Side-chain replacements in a nanobody against a HicA toxin

The target was a type II toxin-antitoxin system HicA family toxin from Methanosarcinaceae, possibly one domain of it: MRYKCREIEHALKKKGFVEIRSHNHKKFYFQNRSGRFPIKTITSHSNPEYSGILLSQLIHQLHLSPEQFHDLIQCPLSKEKLEEIYVSKFSK

The starting nanobody, numbered sequentially along its chain, was: QVQLQESGGGLVQAGGSLRLSCAASGSLSNVFMSGWYRQAPGKQRELVAAIFNGGDTVYANSVKGRFTISRDNAANTVYLQMNSLKPEDTAVYYCNVDLFTDDDDDDNYWGQGTQVTVSS

Predicted complex (target, then binder):
Amino acid sequence: MRYKCREIEHALKKKGFVEIRSHNHKKFYFQNRSGRFPIKTITSHSNPEYSGILLSQLIHQLHLSPEQFHDLIQCPLSKEKLEEIYVSKFSK
Amino acid sequence: QVQLQESGGGLVQAGGSLRLSCAASGSLSNVFMSGWYRQAPGKQRELVAAIFNGGDTVYANSVKGRFTISRDNAANTVYLQMNSLKPEDTAVYYCNVDLFTDDDDDDNYWGQGTQVTVSS
Repeated sequence: MRYKCREIEHALKKKGFVEIRSHNHKKFYFQNRSGRFPIKTITSHSNPEYSGILLSQLIHQLHLSPEQFHDLIQCPLSKEKLEEIYVSKFSK
Repeated sequence: QVQLQESGGGLVQAGGSLRLSCAASGSLSNVFMSGWYRQAPGKQRELVAAIFNGGDTVYANSVKGRFTISRDNAANTVYLQMNSLKPEDTAVYYCNVDLFTDDDDDDNYWGQGTQVTVSS
């Protein structure tokens, strides 16, 4: 699978990730009304497309399967369903 | 520059307890989270527990109720109390500190790891 950096960034923002910009990088972490989750990733303009090992590392940082990541980008995975996935993995 | 040193690992019987410590050498600022990861042979490294700069904690559901993460800010040390240990908890445990830094070089620190082995 291959995704443009902008597609990934747009999907993350749309699905509830908080963006922090630095230099040529953007950092993303997930939170909800109960607080922050231990899910953080980084995107860089120097990587206009993500595939192969880079994509696998990004998907792993997001705590998703490749299939769940595809659904996140292509919109079937809602913000609410993404939150359910993260709550099923991590709890207070 | 921060260095992390884990201690407290070892061999323990199922049902037993261990307390892991992670001491940081150096000054920490802008911490996003401190946490414990583990890696069993042939598996990917996975998050076990995390504590955020505000004191909130989260746990992997496989360890919830058995493990407790805590932090002593004065000692610059993060702890993992591991109770009711099971053979499936056997792994190398790594300490991690994640920062809110704008710099590419120093936003994520790892220890060398400490072995935890739980025998039946």

Every structure and outcome here was computed, not measured, with effects judged by comparing predicted interfaces.

The first mutant changed the nanobody's Met33 to Gln in CDR1 and Phe52 to Leu in CDR2. Met33 had rested on the target's Pro38, and Phe52 on the target's Arg36, Phe37 and Pro38. Due to these replacements, the predicted interaction was severely undermined. No reliable binding arrangement emerged, perhaps because too much nonpolar surface had been removed around the proline. The starting design remained the parent, the best design so far and the basis for the next mutant.

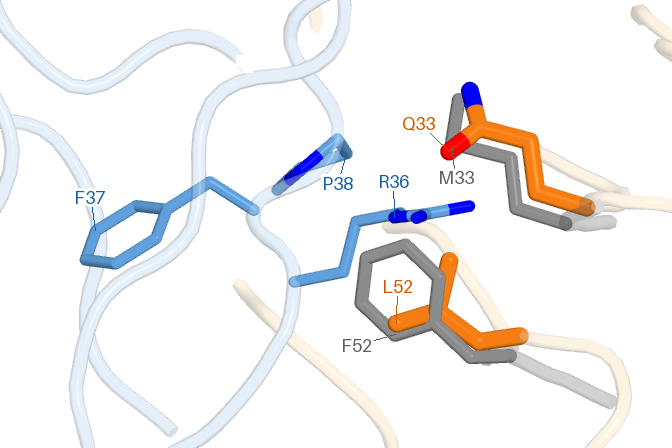
Phe52 to Leu and Met33 to Gln, with old side chains in gray, new ones in orange and the target's Arg36, Phe37 and Pro38 in blue. Throughout, dashed lines are the polar contacts of just the one model drawn; the text counts only contacts that most of the models share.

In CDR3, Leu99 to Tyr altered a residue with no consistent target contact. Should this replacement be adopted, the model indicated, the target would be held much more tightly. Tyr99 made no lasting contact either, but the nanobody's Met33 reached the target's Lys40, and its Asp56 formed a salt bridge with the target's Arg36. The benefit was presumably indirect, perhaps through loop shape. This mutant became the parent.

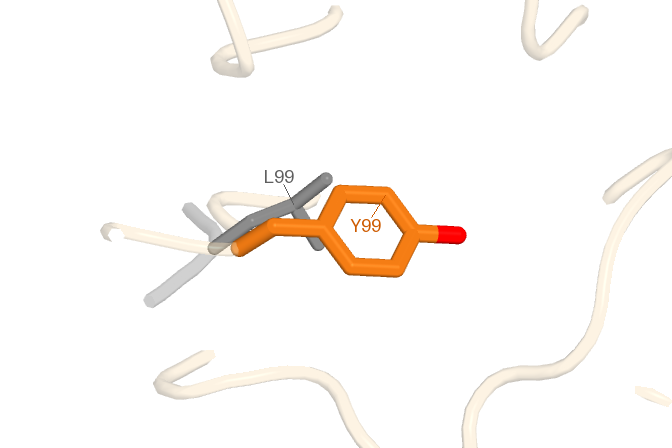
Leu99 to Tyr, with no target residue near enough to be drawn.

The next mutant combined Phe52 to Trp and Thr57 to Gln in CDR2 with Asp103 to His in CDR3. Phe52 had lain against the target's Arg36 and Phe37, while Thr57 and Asp103 had only grazed the target's Lys92 and Lys27, respectively. Predicted engagement of the target waned sharply. The complex could not be placed with confidence. Tryptophan may have been too bulky, though any of the three replacements could have been responsible.

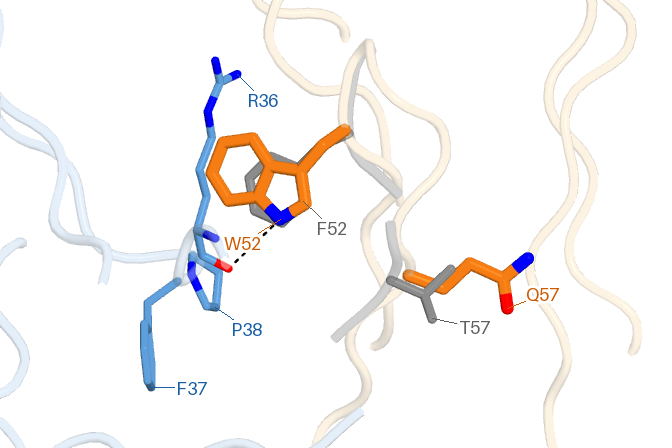
Phe52 to Trp and Thr57 to Gln, with the target's Arg36, Phe37 and Pro38.

Phe52 to Leu was then tested alone, removing the ring that had met the target's Arg36 and Phe37. The short version: likely much worse binding, by prediction. Leu52 still touched both residues and also the target's Pro38, but the nanobody's Asn53 and Asp56 lost their bonds to Arg36, and new bonds elsewhere did not compensate. In this parent, the flat ring may have helped hold the arginine where its polar partners could reach it.

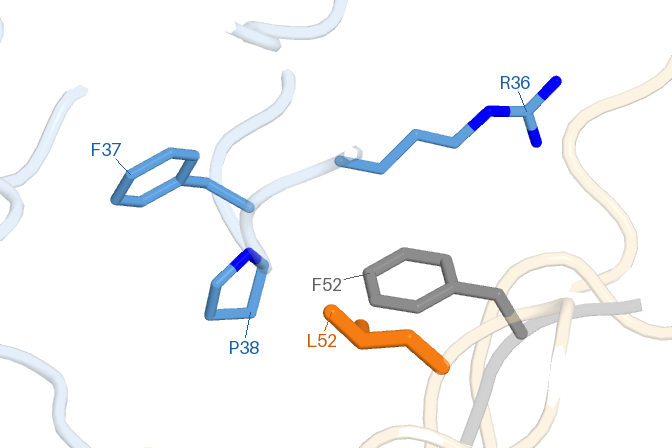
Phe52 to Leu, with the target's Arg36, Phe37 and Pro38.

Asn30 to Gly in CDR1 was paired with Tyr99 to Leu, and neither old residue had been in regular contact with the target. Due to this pair, the modelled interaction was undermined. The new residues also stayed clear of the target, and the nanobody's Phe32 lost touch with the target's Lys40. The result fitted the earlier preference for Tyr99, although a more flexible CDR1 could have contributed. The parent was kept.

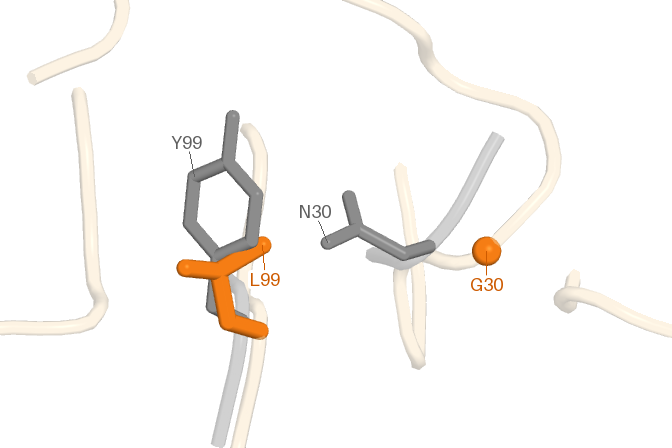
Asn30 to Gly and Tyr99 to Leu, with no target residue within drawing range.

Another mutant carried Phe52 to Tyr and Gly54 to Tyr in CDR2. Phe52 had covered the target's Arg36 and Phe37, and Gly54 had just brushed that arginine. With both adopted, the target was expected to be held far more weakly. The prediction settled on no dependable complex. The added hydroxyl at 52 or the large ring at 54 may have crowded the site.

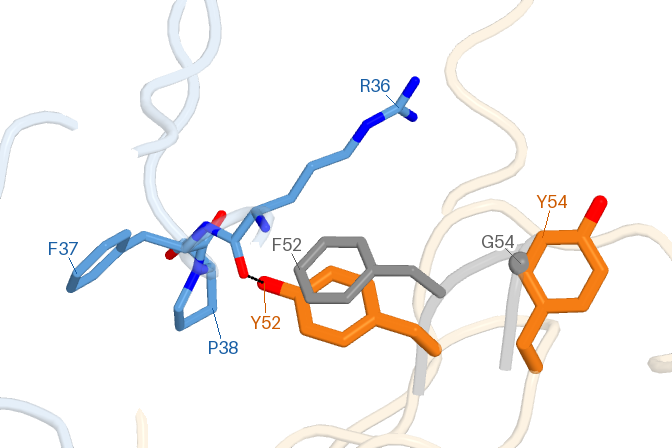
Phe52 to Tyr and Gly54 to Tyr, with the target's Arg36, Phe37 and Pro38.

The same two residues beside the target's Arg36 were next changed by Phe52 to Glu and Gly54 to Gln. Computed engagement of the target by this variant waned. Glu52 scarcely reached the arginine, Gln54 found no stable partner, and the nanobody's Asn53 and Asp56 both let go of Arg36. A negative charge near an arginine did not guarantee a salt bridge, and here it probably substituted poorly for nonpolar packing.

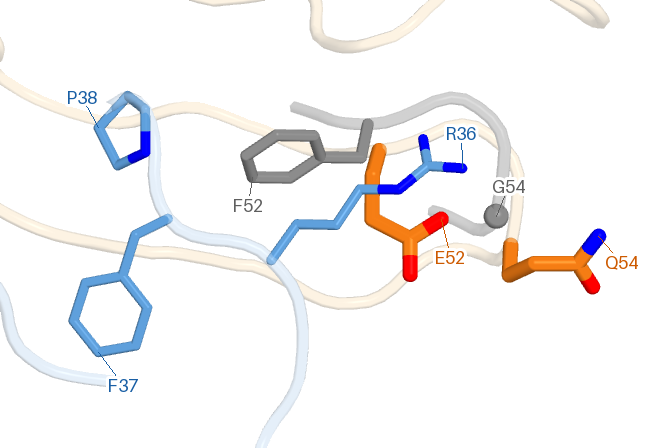
Phe52 to Glu and Gly54 to Gln, with the target's Arg36, Phe37 and Pro38.

Gly54 to Gln then appeared with Tyr59 to Leu in CDR2 and Thr101 to Gln in CDR3. Gly54 had skimmed the target's Arg36, Tyr59 had bonded backbone to backbone with the target's Ser91, and Thr101 had made a backbone hydrogen bond to the target's Lys27. In short, the prediction was worse binding. Gln54 gained a hydrogen bond to Arg36 and Leu59 preserved the backbone pairing, but Gln101 lost the bond to Lys27. That loss, along with reduced CDR1 packing, may have outweighed the gain.

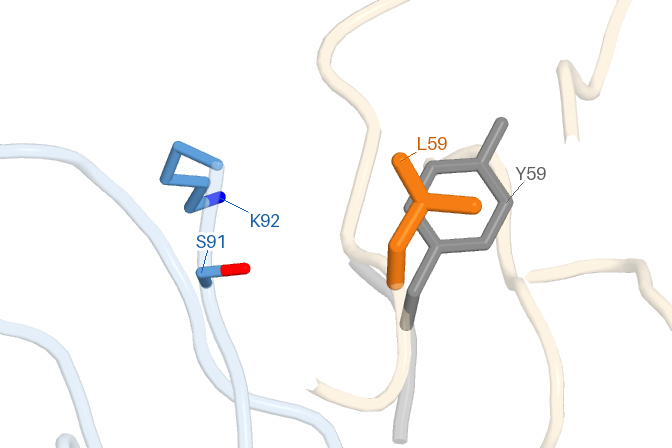
Tyr59 to Leu, with the target's Ser91 and Lys92.

Asp102 to Glu lengthened a CDR3 side chain that had sat against the target's Ser22. The predicted interaction was essentially undisturbed by this replacement. Glu102 made only glancing contacts along the target's Ile20 to His23, suggesting a peripheral position where either acid would serve. The parent stayed as it was.

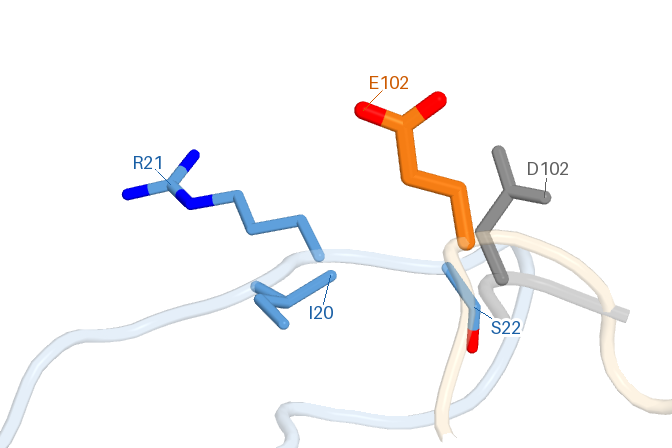
Asp102 to Glu, with the target's Ile20, Arg21 and Ser22.

Asp56 to Tyr in CDR2 came with Tyr59 to Phe and Asp103 to Ser. Asp56 had formed a salt bridge with the target's Arg36, Tyr59 had paired with the backbone of the target's Ser91, and Asp103 had lightly touched the target's Lys27. Should all three be adopted, the target would be held much more weakly, according to the model. No trustworthy arrangement was found. Removing two acids facing basic residues was a plausible cause, but the replacements were not tested separately.

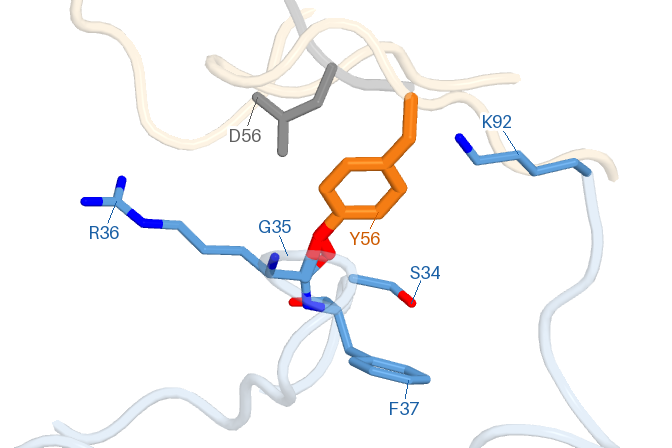
Asp56 to Tyr, with target residues including Arg36, Phe37 and Lys92.

Phe100 to Val shrank a CDR3 residue that had nestled among the target's Ile20, Lys27, Phe28, Tyr29, Lys40 and Ile42. Modelled engagement of the target fell steeply. Val100 maintained none of these contacts, and the neighboring Thr101 lost its backbone bond to Lys27. Valine was probably too short to span this patch of hydrophobic side chains and lysine stems.

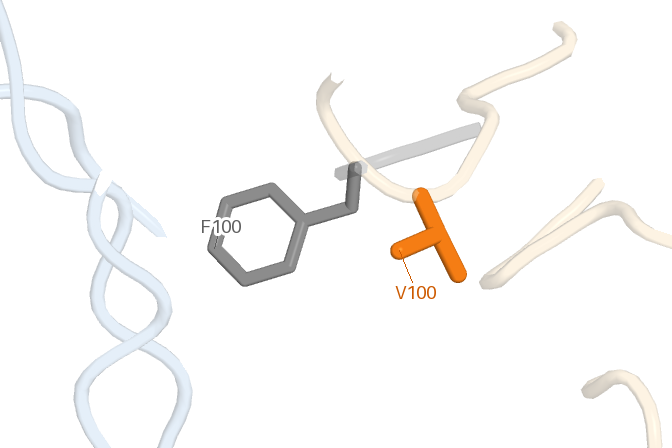
Phe100 to Val, with the old binder laid onto the new pose and no target residue close enough to be drawn.

Asp102 to Glu returned together with Asp106 to Asn, also in CDR3. Asp102 had leaned on the target's Ser22, while Asp106 had had no regular target contact. The short version: likely better binding, as computed. Glu102 again only skirted the target and Asn106 stayed clear, but the nanobody's Arg45 gained a backbone hydrogen bond to the target's His60, and its Val58 met the target's Lys92. Since Glu102 alone had been neutral, Asn106 or the combination appeared responsible, possibly by easing repulsion within this acidic loop. Both replacements entered the parent.

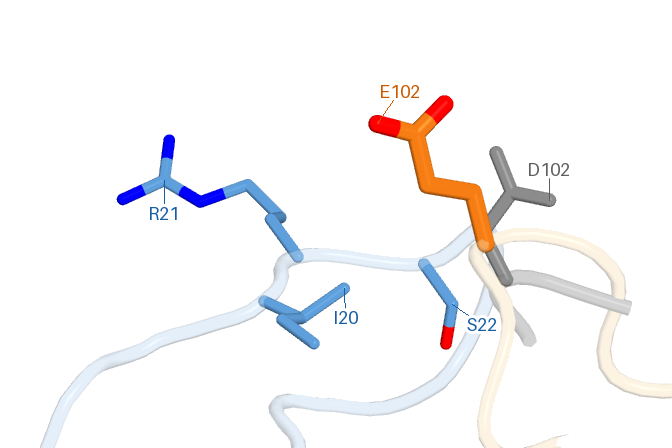
Asp102 to Glu, with the target's Ile20, Arg21 and Ser22.

Asp98 to Phe replaced a CDR3 acid that had lain against the target's Lys40 and formed a salt bridge with it. Due to this replacement, the computed interaction was badly undermined. The mutant yielded no convincing complex, probably because a neutral ring could not balance the lysine's charge.

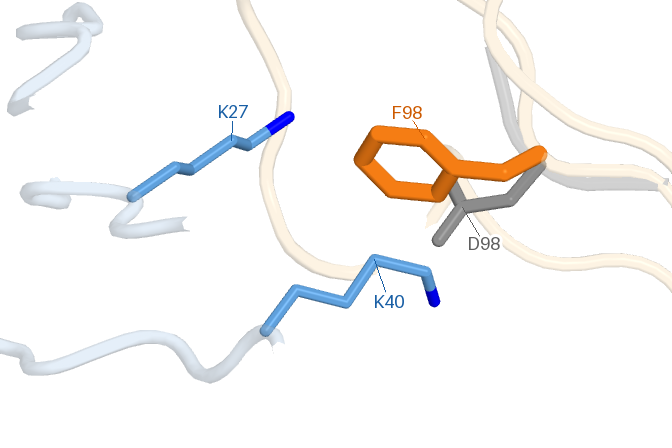
Asp98 to Phe, with the variant laid onto the earlier design's pose beside the target's Lys27 and Lys40.

Met33 to Gln and Phe52 to Leu were then made in the current parent. Here Met33 had touched the target's Pro38 and Lys40, and Phe52 the target's Arg36, Phe37 and Pro38. With this pair adopted, the target was predicted to be held far more weakly. Again the binder could not be positioned reliably, so the CDR3 replacements had apparently not offset the presumed loss of packing.

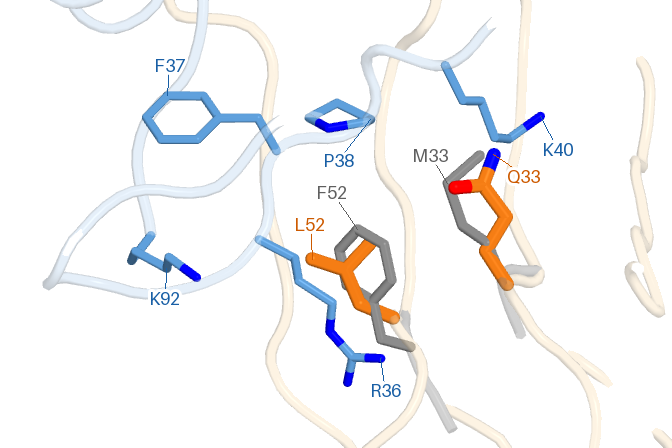
Phe52 to Leu and Met33 to Gln, with the variant laid onto the earlier design's pose near the target's Arg36, Phe37, Pro38, Lys40 and Lys92.

The following mutant combined Met33 to Gln and Phe52 to Leu with Val58 to Phe. The first two residues had flanked the target's Pro38, and Val58 in CDR2 had contacted the target's Pro38, Phe90 and Lys92. Predicted engagement of the target intensified. Phe58 kept the valine's contacts and extended to the target's Arg36 and Phe37. Leu52 lay against Arg36 and Pro38, Gln33 hydrogen-bonded to Arg36, and the nanobody's Asp56 switched its salt bridge to the target's Lys92. As the only difference from the preceding mutant, Phe58 accounted for the rescue, probably by supplying the aromatic surface lost at 52, though it was never tested alone. All three replacements were carried forward.

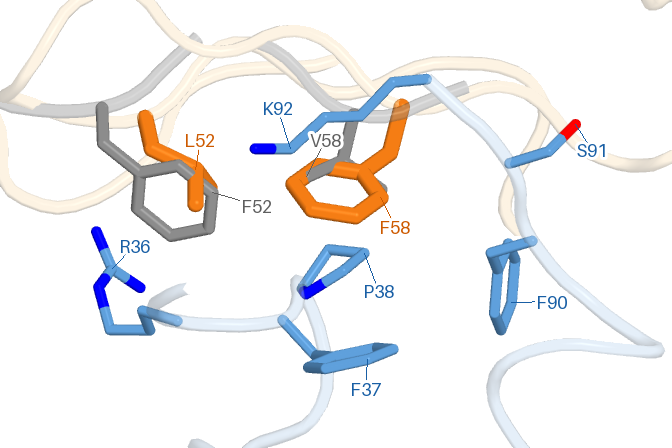
Val58 to Phe and Phe52 to Leu, with target residues including Arg36, Phe37, Pro38, Phe90 and Lys92.

Asp56 to Glu extended the acid that now paired with the target's Lys92. In brief, the prediction was likely no change in binding. Glu56 held no persistent contact, which suggested that this particular salt bridge contributed little. The parent retained Asp56.

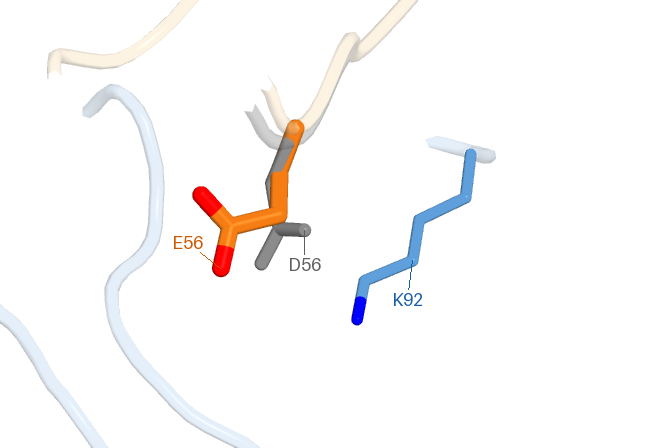
Asp56 to Glu, with the target's Lys92.

Phe32 to Glu in CDR1 was combined with Asp98 to Phe and Phe100 to Leu. Phe32 had contacted the target's Tyr29, Arg36 and Lys40, Asp98 had paired with that lysine, and Phe100 had spread across the target's Ile20, Lys27, Phe28, Tyr29 and Lys40. These replacements greatly undermined the modelled interaction. Glu32 formed a salt bridge with Arg36 but left Tyr29 and Lys40, Phe98 offered packing without charge, and Leu100 reached only Lys27 and Tyr29. The new contacts seemingly could not repay the loss of two well-seated rings and the Lys40 salt bridge.

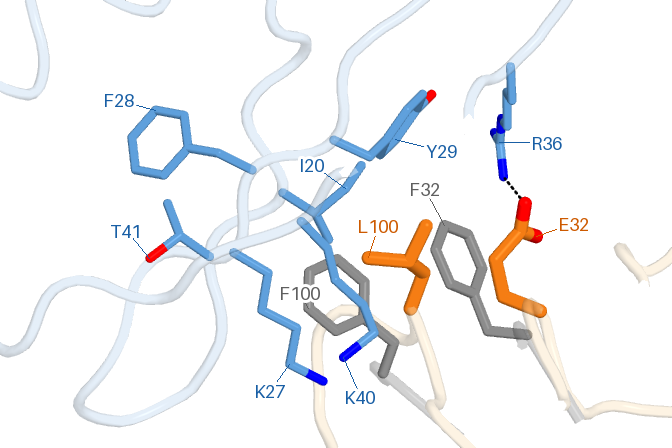
Phe100 to Leu and Phe32 to Glu, with target residues including Ile20, Lys27, Tyr29, Arg36 and Lys40.

Asp98 to Phe was also made alone in this parent, where Asp98 still formed its salt bridge with the target's Lys40. Should it be adopted, the target would be held more weakly, the model predicted. Phe98 rested on the lysine, but the nanobody's Phe32 and Gln33 lost contact with it, and Gln33 lost its hydrogen bond to the target's Arg36. The acid may have both balanced Lys40 and positioned it for CDR1. The parent was unchanged.

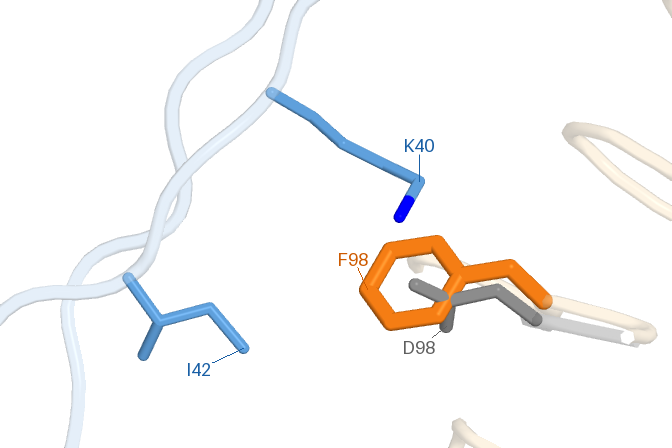
Asp98 to Phe, with the target's Lys40 and Ile42.

The best design overall carried Met33 to Gln, Phe52 to Leu, Val58 to Phe, Leu99 to Tyr, Asp102 to Glu and Asp106 to Asn. It had a confidently modelled interface and was predicted to bind far better than the start. Its sequence was: QVQLQESGGGLVQAGGSLRLSCAASGSLSNVFQSGWYRQAPGKQRELVAAILNGGDTFYANSVKGRFTISRDNAANTVYLQMNSLKPEDTAVYYCNVDYFTEDDDNDNYWGQGTQVTVSS

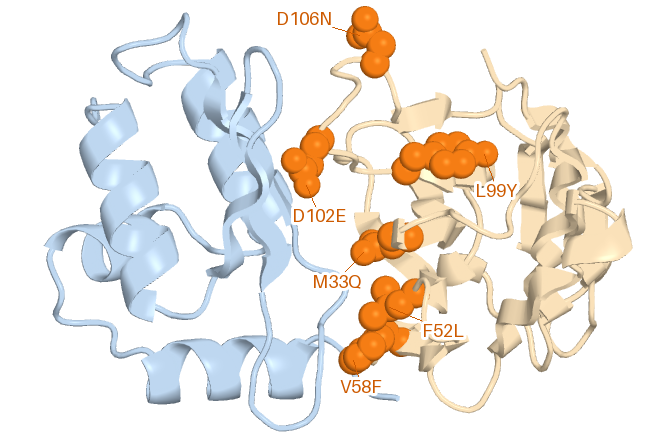
The whole final complex, with the target in pale blue, the nanobody in pale orange and side chains that differ from the start as orange spheres.

The predictions favored aromatic cover over two target patches. One, around Ile20, Lys27 and Tyr29, suited the nanobody's Phe100, with its Phe32 alongside. The other, spanning the target's Arg36, Phe37 and Pro38, suited a phenylalanine at binder position 52 or 58, and Leu52 was accepted only in the company of Phe58.

Around these rings, the model favored Asp98 opposite the target's Lys40 and hydrogen-bonding partners, such as Gln33 and Asn53, for the target's Arg36. Backbone bonds from the nanobody's Thr101, Tyr59 and Asn61 to the target's Lys27, Ser91 and Lys89, respectively, also supported the interface. Tyr99, and Asn106 together with Glu102, were favored without making firm contacts themselves, while positions 56 and 102 accepted either acid. The predictions argued against shrinking Phe100, replacing Asp98 with a hydrophobic ring, or removing Phe52 without another ring to cover its patch.